Scientist: The target is an Activator of Hsp90 ATPase homologue 1/2-like C-terminal domain-containing protein from Actinomycetes.

Its sequence is: MTTTETTAQTIRIAIRATPERVWQALTDGDVTPSYYLGFEAHYDDLTPGAPYSYTAGGGDMITGEVLEADAGRQLRSTFNGHWDPAVAELPESVVTFGIQDPFMPMPGVTVLTCRHEGLPDTEIAHHLEIGWVSILSGLKTLLETGQPMSGPRA

The starting minibinder is: MTESERFGLFFYALAVASFERPSKSKKELREVAAEIRRVIAENGKDFTDDTLKALRNIAKKLEAQ

Folding the sequences together gives this model.
Amino acid sequence: MTTTETTAQTIRIAIRATPERVWQALTDGDVTPSYYLGFEAHYDDLTPGAPYSYTAGGGDMITGEVLEADAGRQLRSTFNGHWDPAVAELPESVVTFGIQDPFMPMPGVTVLTCRHEGLPDTEIAHHLEIGWVSILSGLKTLLETGQPMSGPRA
Amino acid sequence: MTESERFGLFFYALAVASFERPSKSKKELREVAAEIRRVIAENGKDFTDDTLKALRNIAKKLEAQ
């Protein structure tokens, strides 16, 4: 390798929700703003090669194309972030959401894995991992309680 | 502005704007909007065009609450 080394980020959580509910929350732009940093998902077509985006305030925050969409099982897509110049300079990467049963029998529980690969080993790329921790934590809170994981109690 | 400061402002602004039932009063929301507008007036060249558009629209949304 004569250029940059790439890394993979993997975050896995267990959620008390059905695979179908997790899938809906990942793909429904009416749901994503409540846990996905305020970003609205636009998956108008969930077929390989179809474009997708996440928007906030009318700006494109993430763009890419769907690589695989197996409803209730896996969503794999390319990823291009636009919310900061340093993020926009990152190479195109790939995000895979995997939806699985728990290894141990746990009725009513779904395991969700977020794998983000093709990123350089840089500080700005590591900030994306912090973002994924917040997003997945927010998703778990929303699905288990019906409420966003908001900030401090008022 | 540093990357951390831009990241902090933008994602804080998005978090405030995204709550269906905000914990902040109308006065507090206007204060957040004023801070957003001040920062982009002083540092606008540090942001992408997409982020500036988003920040302006967020400020407008908060002001309308």

Colleague: Every structure and binding change here comes from a computer prediction of the complex, and none is measured.

Scientist: Assume A54Y is introduced into the binder. Is binding predicted to drop?

Colleague: Yes, it's predicted to drop sharply. A54, in the binder's third helix, rests against the target's G57. With tyrosine, the model finds no reliable way to dock the binder. Glycine lets a helix approach closely, so there is probably no room for a ring. The starting design remains the parent, the best design so far and the basis for the next candidate.

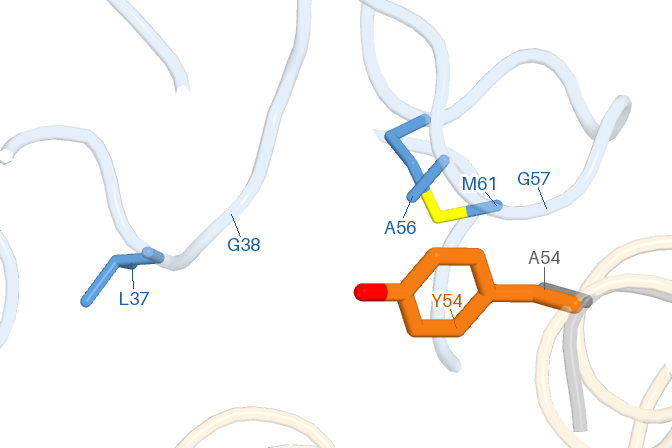
A54Y overlaid on the parent's pose, with the old side chain gray, the new one orange, and target residues L37, G38, A56, G57 and M61 blue. Throughout, dashed lines are the polar contacts of just the one model drawn; the discussion ignores those that don't recur across predictions.

Scientist: So if I introduce R21I, does binding go down?

Colleague: No, predicted binding goes up. Neither arginine nor isoleucine at this first-helix position keeps a contact with the target, so direct contacts don't explain the gain. This candidate becomes the parent.

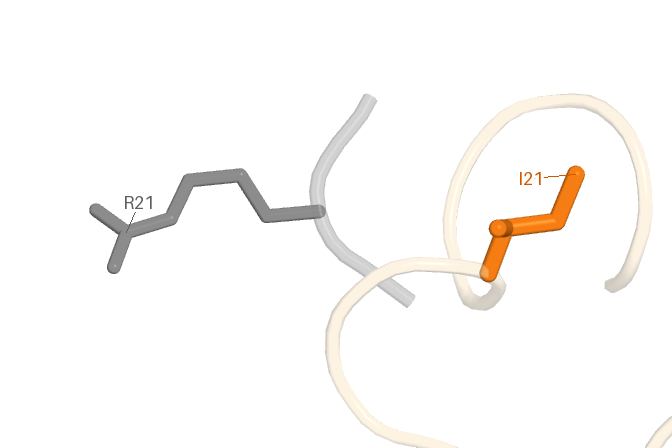
R21I, with the old binder overlaid on the new pose and no target residue near enough to draw.

Scientist: What would you expect from F47L?

Colleague: Expect much weaker binding. F47, in the loop before the third helix, only grazes target P85, and leucine has no lasting contact. That seems too little to explain the loss, though the ring might support the binder's own loop. F47 stays.

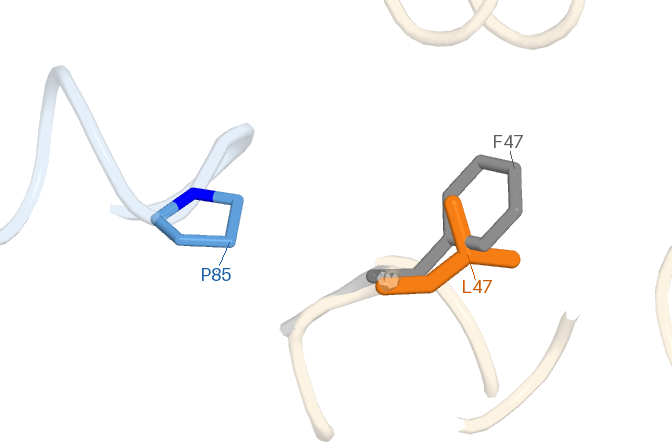
F47L beside target P85.

Scientist: Is the L14W candidate worse at binding than the parent?

Colleague: Yes, it's predicted to be far worse. L14, on the first helix, makes hydrophobic contact with target F39 and A56. With tryptophan, the binder's placement becomes uncertain. Both side chains are hydrophobic, so size or shape is the likely problem, and we keep leucine.

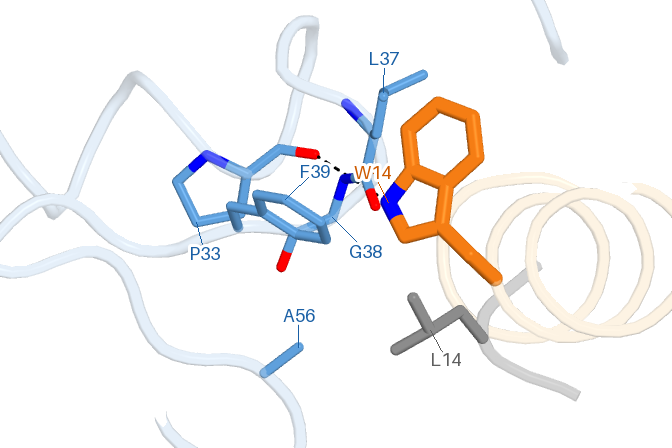
L14W with target P33, L37, G38, F39 and A56.

Scientist: What does A54W do to binding?

Colleague: It greatly weakens predicted binding. Alanine's fit against target G57 gives way to a complex the model can't settle on. As with tyrosine, the ring is probably too large for such a close approach, so A54 stays.

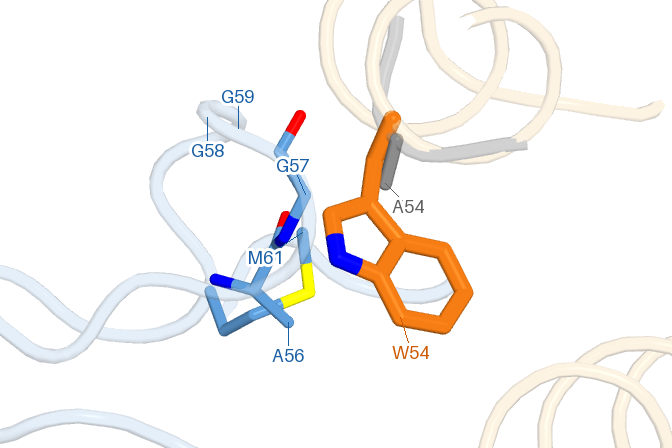
A54W overlaid on the parent's pose, with target A56, G57, G58, G59 and M61.

Scientist: Assume K53N is introduced. Is binding predicted to drop?

Colleague: Yes, a steep drop is predicted. K53, on the third helix, lies against target G58 and hydrogen-bonds to its backbone. Asparagine keeps the bond but loses the packing, which suggests that lysine's long carbon chain matters too. We keep lysine.

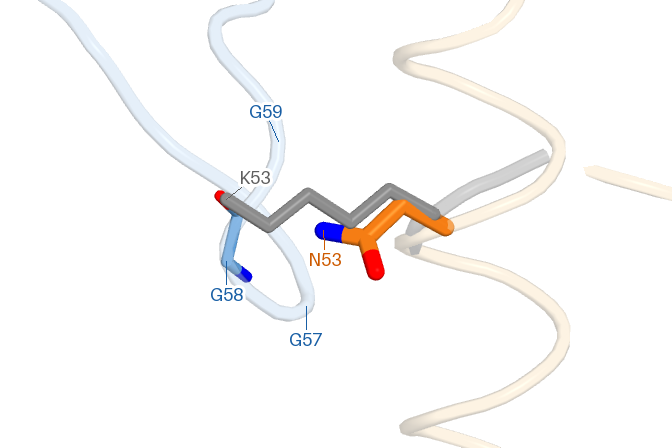
K53N with target G57, G58 and G59.

Scientist: If I introduce F11V+T48N+K53Y, does binding go down?

Colleague: Yes, predicted binding falls a long way. In the parent, first-helix F11 sits against target L37, F39 and W83. T48, in the binder's loop, hydrogen-bonds to the backbone of target H82 and touches D84 and P85, while binder K53 holds target G58. The candidate has no dependable docked structure, and the blame can't be divided among its mutations. None is kept.

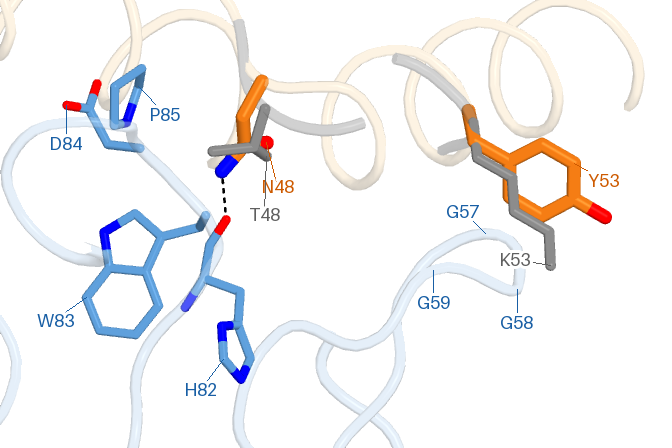
T48N+K53Y with target G57, G58, G59, H82, W83, D84 and P85.

Scientist: What would you expect if R6I were applied?

Colleague: Expect far weaker binding. R6, on the first helix, forms a salt bridge with target D84. Isoleucine has no charge to offer that carboxylate, and the model no longer places the binder with confidence. The charge pair probably helps anchor the helix, and R6 stays.

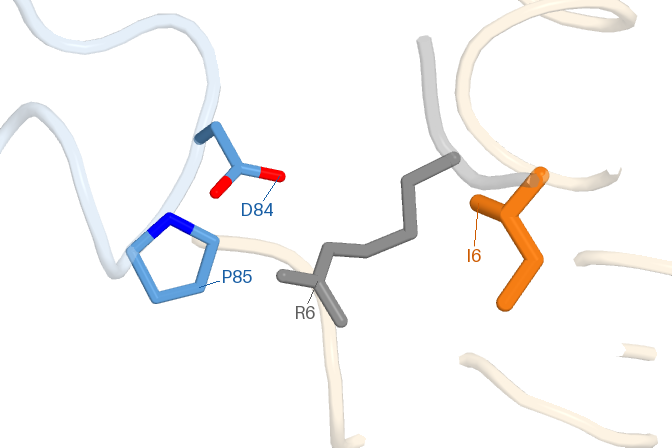
R6I overlaid on the parent's pose, with target D84 and P85.

Scientist: Is N57L worse at binding than the parent?

Colleague: Yes, much worse in the prediction. The binder's N57, on the third helix, rests on the target's G57 and hydrogen-bonds to its backbone. Leucine is similar in size, but its side chain can't hydrogen-bond, which may be why no convincing complex emerges. We keep asparagine.

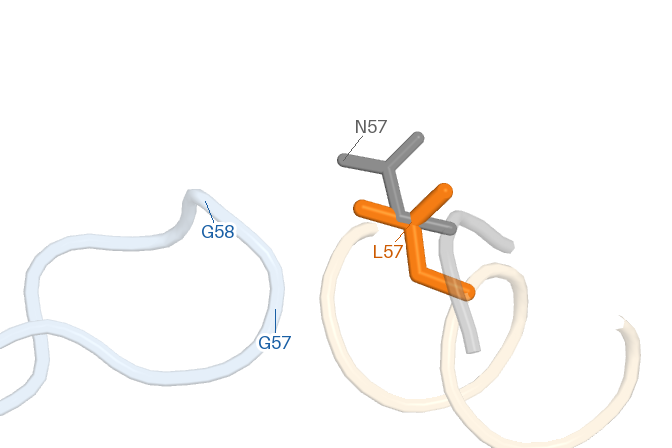
N57L with target G57 and G58.

Scientist: What does D46V do to binding?

Colleague: It weakens predicted binding. At the end of the second helix, aspartate and valine both just brush target P85, so the contacts give no explanation. Valine's branched side chain may suit the helix end poorly. D46 stays.

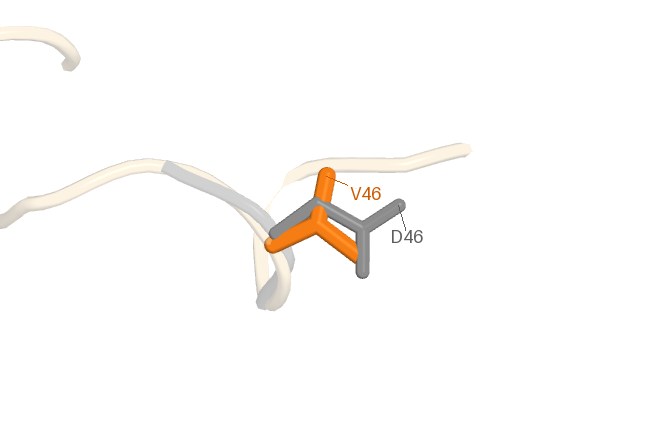
D46V, with no target residue near enough to draw.

Scientist: Assume R6H+F10M+F19V is introduced. Is binding predicted to drop?

Colleague: Yes, it's predicted to drop heavily. Along the parent's first helix, R6 pairs with target D84, F10 touches target M61, and F19 lies against target S34, P148 and G151. The candidate can't be docked reliably. Losing the salt bridge would fit with R6I, but either phenylalanine could matter as well. The parent is unchanged.

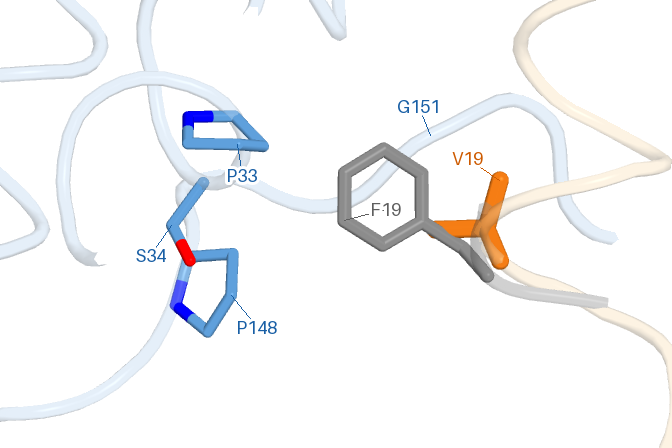
F19V overlaid on the parent's pose, with target P33, S34, P148 and G151.

Scientist: So if I introduce E3Y, does binding go down?

Colleague: No, it's predicted to go up. E3, near the start of the first helix, touches target I124 and hydrogen-bonds to H127. Tyrosine gives up that bond but packs against both residues and reaches target D84 and V87. Its broad ring seems to cover enough surface to outweigh binder F7 losing contact with target W83 and D84. E3Y is carried forward.

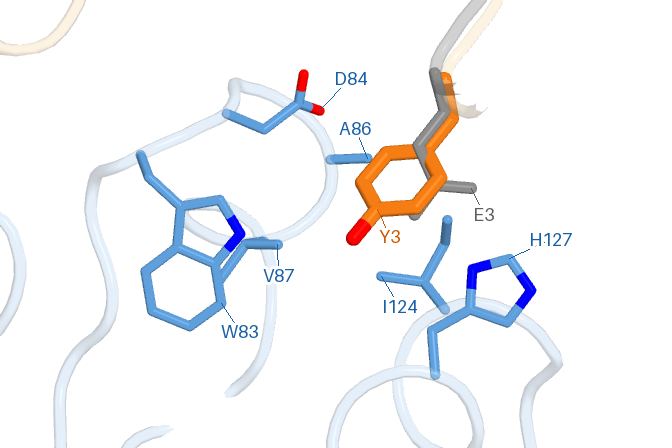
E3Y with target W83, D84, A86, V87, I124 and H127.

Scientist: What would you expect from F10L?

Colleague: Expect roughly unchanged binding. In this parent, F10 presses on target M61 and W83, which the smaller leucine only skims. Binder F7 regains target W83, but binder F11 loses target F39 and W83, and binder L14 loses target G38. The shifts may offset each other, and the parent stays as it is.

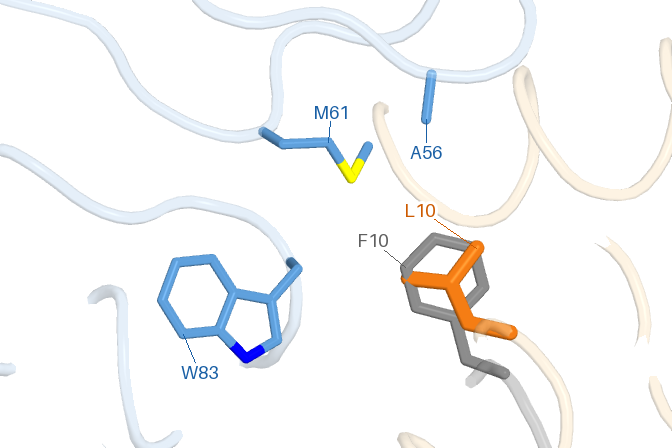
F10L with target A56, M61 and W83.

Scientist: Is Y3T+F47Q+K53L worse at binding than the parent?

Colleague: Yes, it's predicted to be far worse. Of tyrosine's partners, T3 keeps only target I124. L53 still lies on target G58 but loses the backbone hydrogen bond, and Q47 grazes target P85 as F47 does. Binder F7 picks up target W83, D84 and V87, apparently without compensating. Each position is sensitive when changed alone, so I can't single one out. None of these is kept.

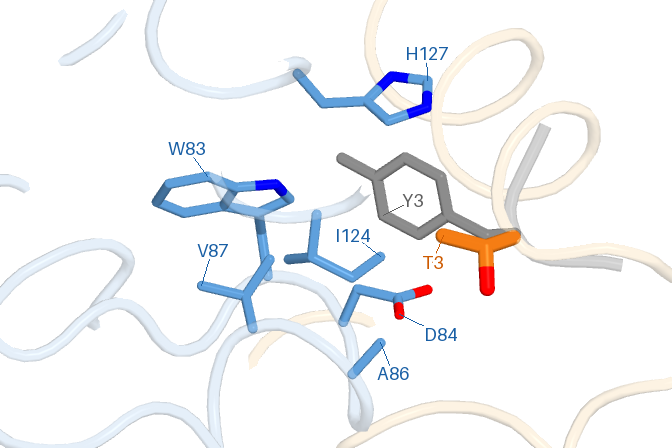
Y3T with target W83, D84, A86, V87, I124 and H127.

Scientist: What does F11M+A15R+S18V do to binding?

Colleague: It strengthens predicted binding. All three sit on the first helix. M11 keeps target F39 but loses phenylalanine's contacts with L37 and W83. Position 15 has no stable partner before or after, and V18 lightly touches target P33 as well as the G38 that serine brushes. Binder F7 gains target W83, while binder L14 loses target G38. These contacts don't clearly explain the gain, and no one mutation can take the credit. All three enter the parent.

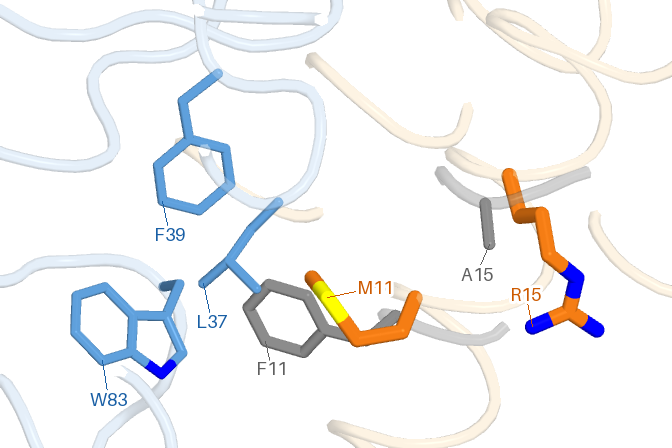
F11M+A15R with target L37, F39 and W83.

Scientist: Assume A54P is introduced. Is binding predicted to drop?

Colleague: Yes, it's predicted to drop. Proline keeps target G57 and adds M61, while binder F10 gains target F39 and binder T51 gains target D84 and P85. However, binder T48 loses its hydrogen bond to target H82 and its contact with D84, and binder D50 leaves target G59. Proline seems compact enough to fit but may distort the helix and shift the preceding loop. Alanine stays.

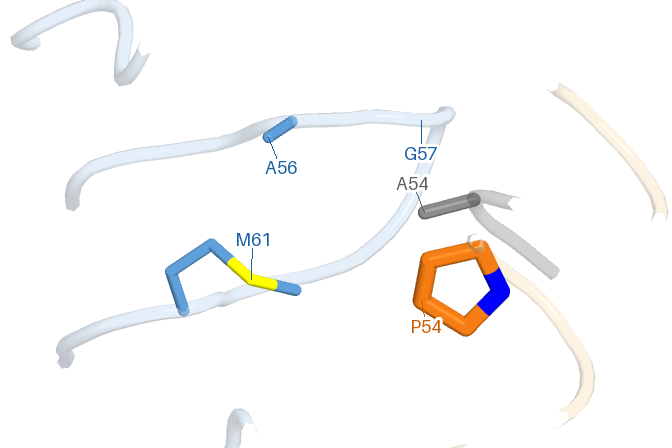
A54P with target A56, G57 and M61.

Scientist: If I introduce F10L into the current parent, does binding go down?

Colleague: No, predicted binding goes up. Leucine again loosens phenylalanine's contact with target M61 and W83. This time binder V18 settles onto target P33, and binder A54 moves from target G57 to A56. The earlier parent lacks F11M+A15R+S18V, so the smaller side chain may allow a better fit only alongside those neighbours. F10L is carried forward.

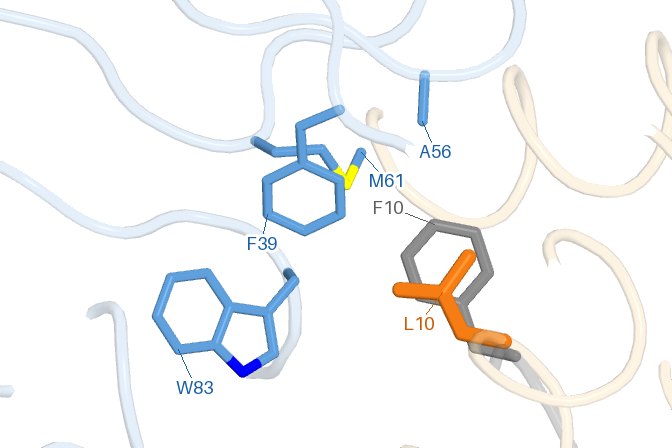
F10L with target F39, A56, M61 and W83.

Scientist: What would you expect from S4K+V32I+N43Y?

Colleague: Expect about the same binding. Position 4 is on the first helix, 32 and 43 are on the second, and none engages the target consistently before or after. Binder V18 loses target P33 and binder A54 loses target A56, which cautions against giving those contacts much weight. The parent stands.

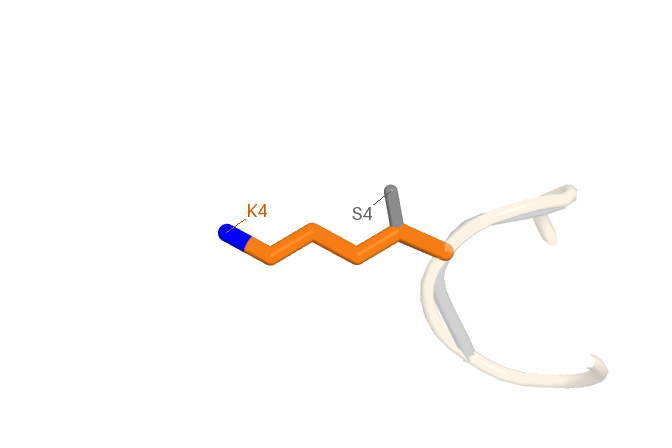
S4K, with no target residue near enough to draw.

Scientist: Which design is best overall?

Colleague: The one carrying E3Y+F10L+F11M+A15R+S18V+R21I. It is predicted to bind far better than the start, and its interface is modelled with confidence.

Its sequence is: MTYSERFGLLMYALRVAVFEIPSKSKKELREVAAEIRRVIAENGKDFTDDTLKALRNIAKKLEAQ

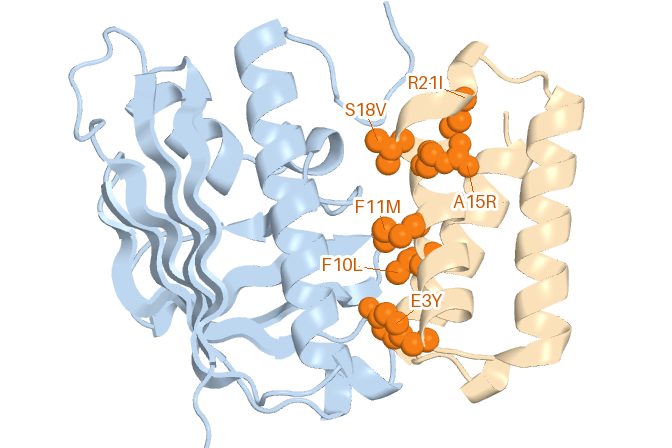
The final complex, with the target pale blue, the binder pale orange, and side chains that differ from the start as orange spheres.

Scientist: What does this target want from a binder?

Colleague: The predictions favor a largely hydrophobic first helix with a charged anchor, R6, paired with target D84. An aromatic Y3 covers target D84, V87, I124 and H127, and in the final design hydrogen-bonds to target W83, which binder F7 also touches. Medium-sized M11 and L14 share target F39, reaching target L37 and A56 respectively. Farther along, V18 meets target P33, and F19 lies against target S34, P148 and S150 through P152. Leucine at position 10 is favored only in the later background.

On the loop and third helix, the predictions favor polar residues that bond to the target's backbone: binder T48 to H82, D50 to D60 despite their like charges, T51 to W83, K53 to G58, and N57 to G57. Position 54 does best as a small, helix-friendly alanine.

They argue against large rings at 14 or 54, proline at 54, shortening K53, and swapping R6 or N57 for a hydrophobic residue. They also favor keeping D46 and F47 and placing isoleucine at 21, although those positions have little or no contact with the target.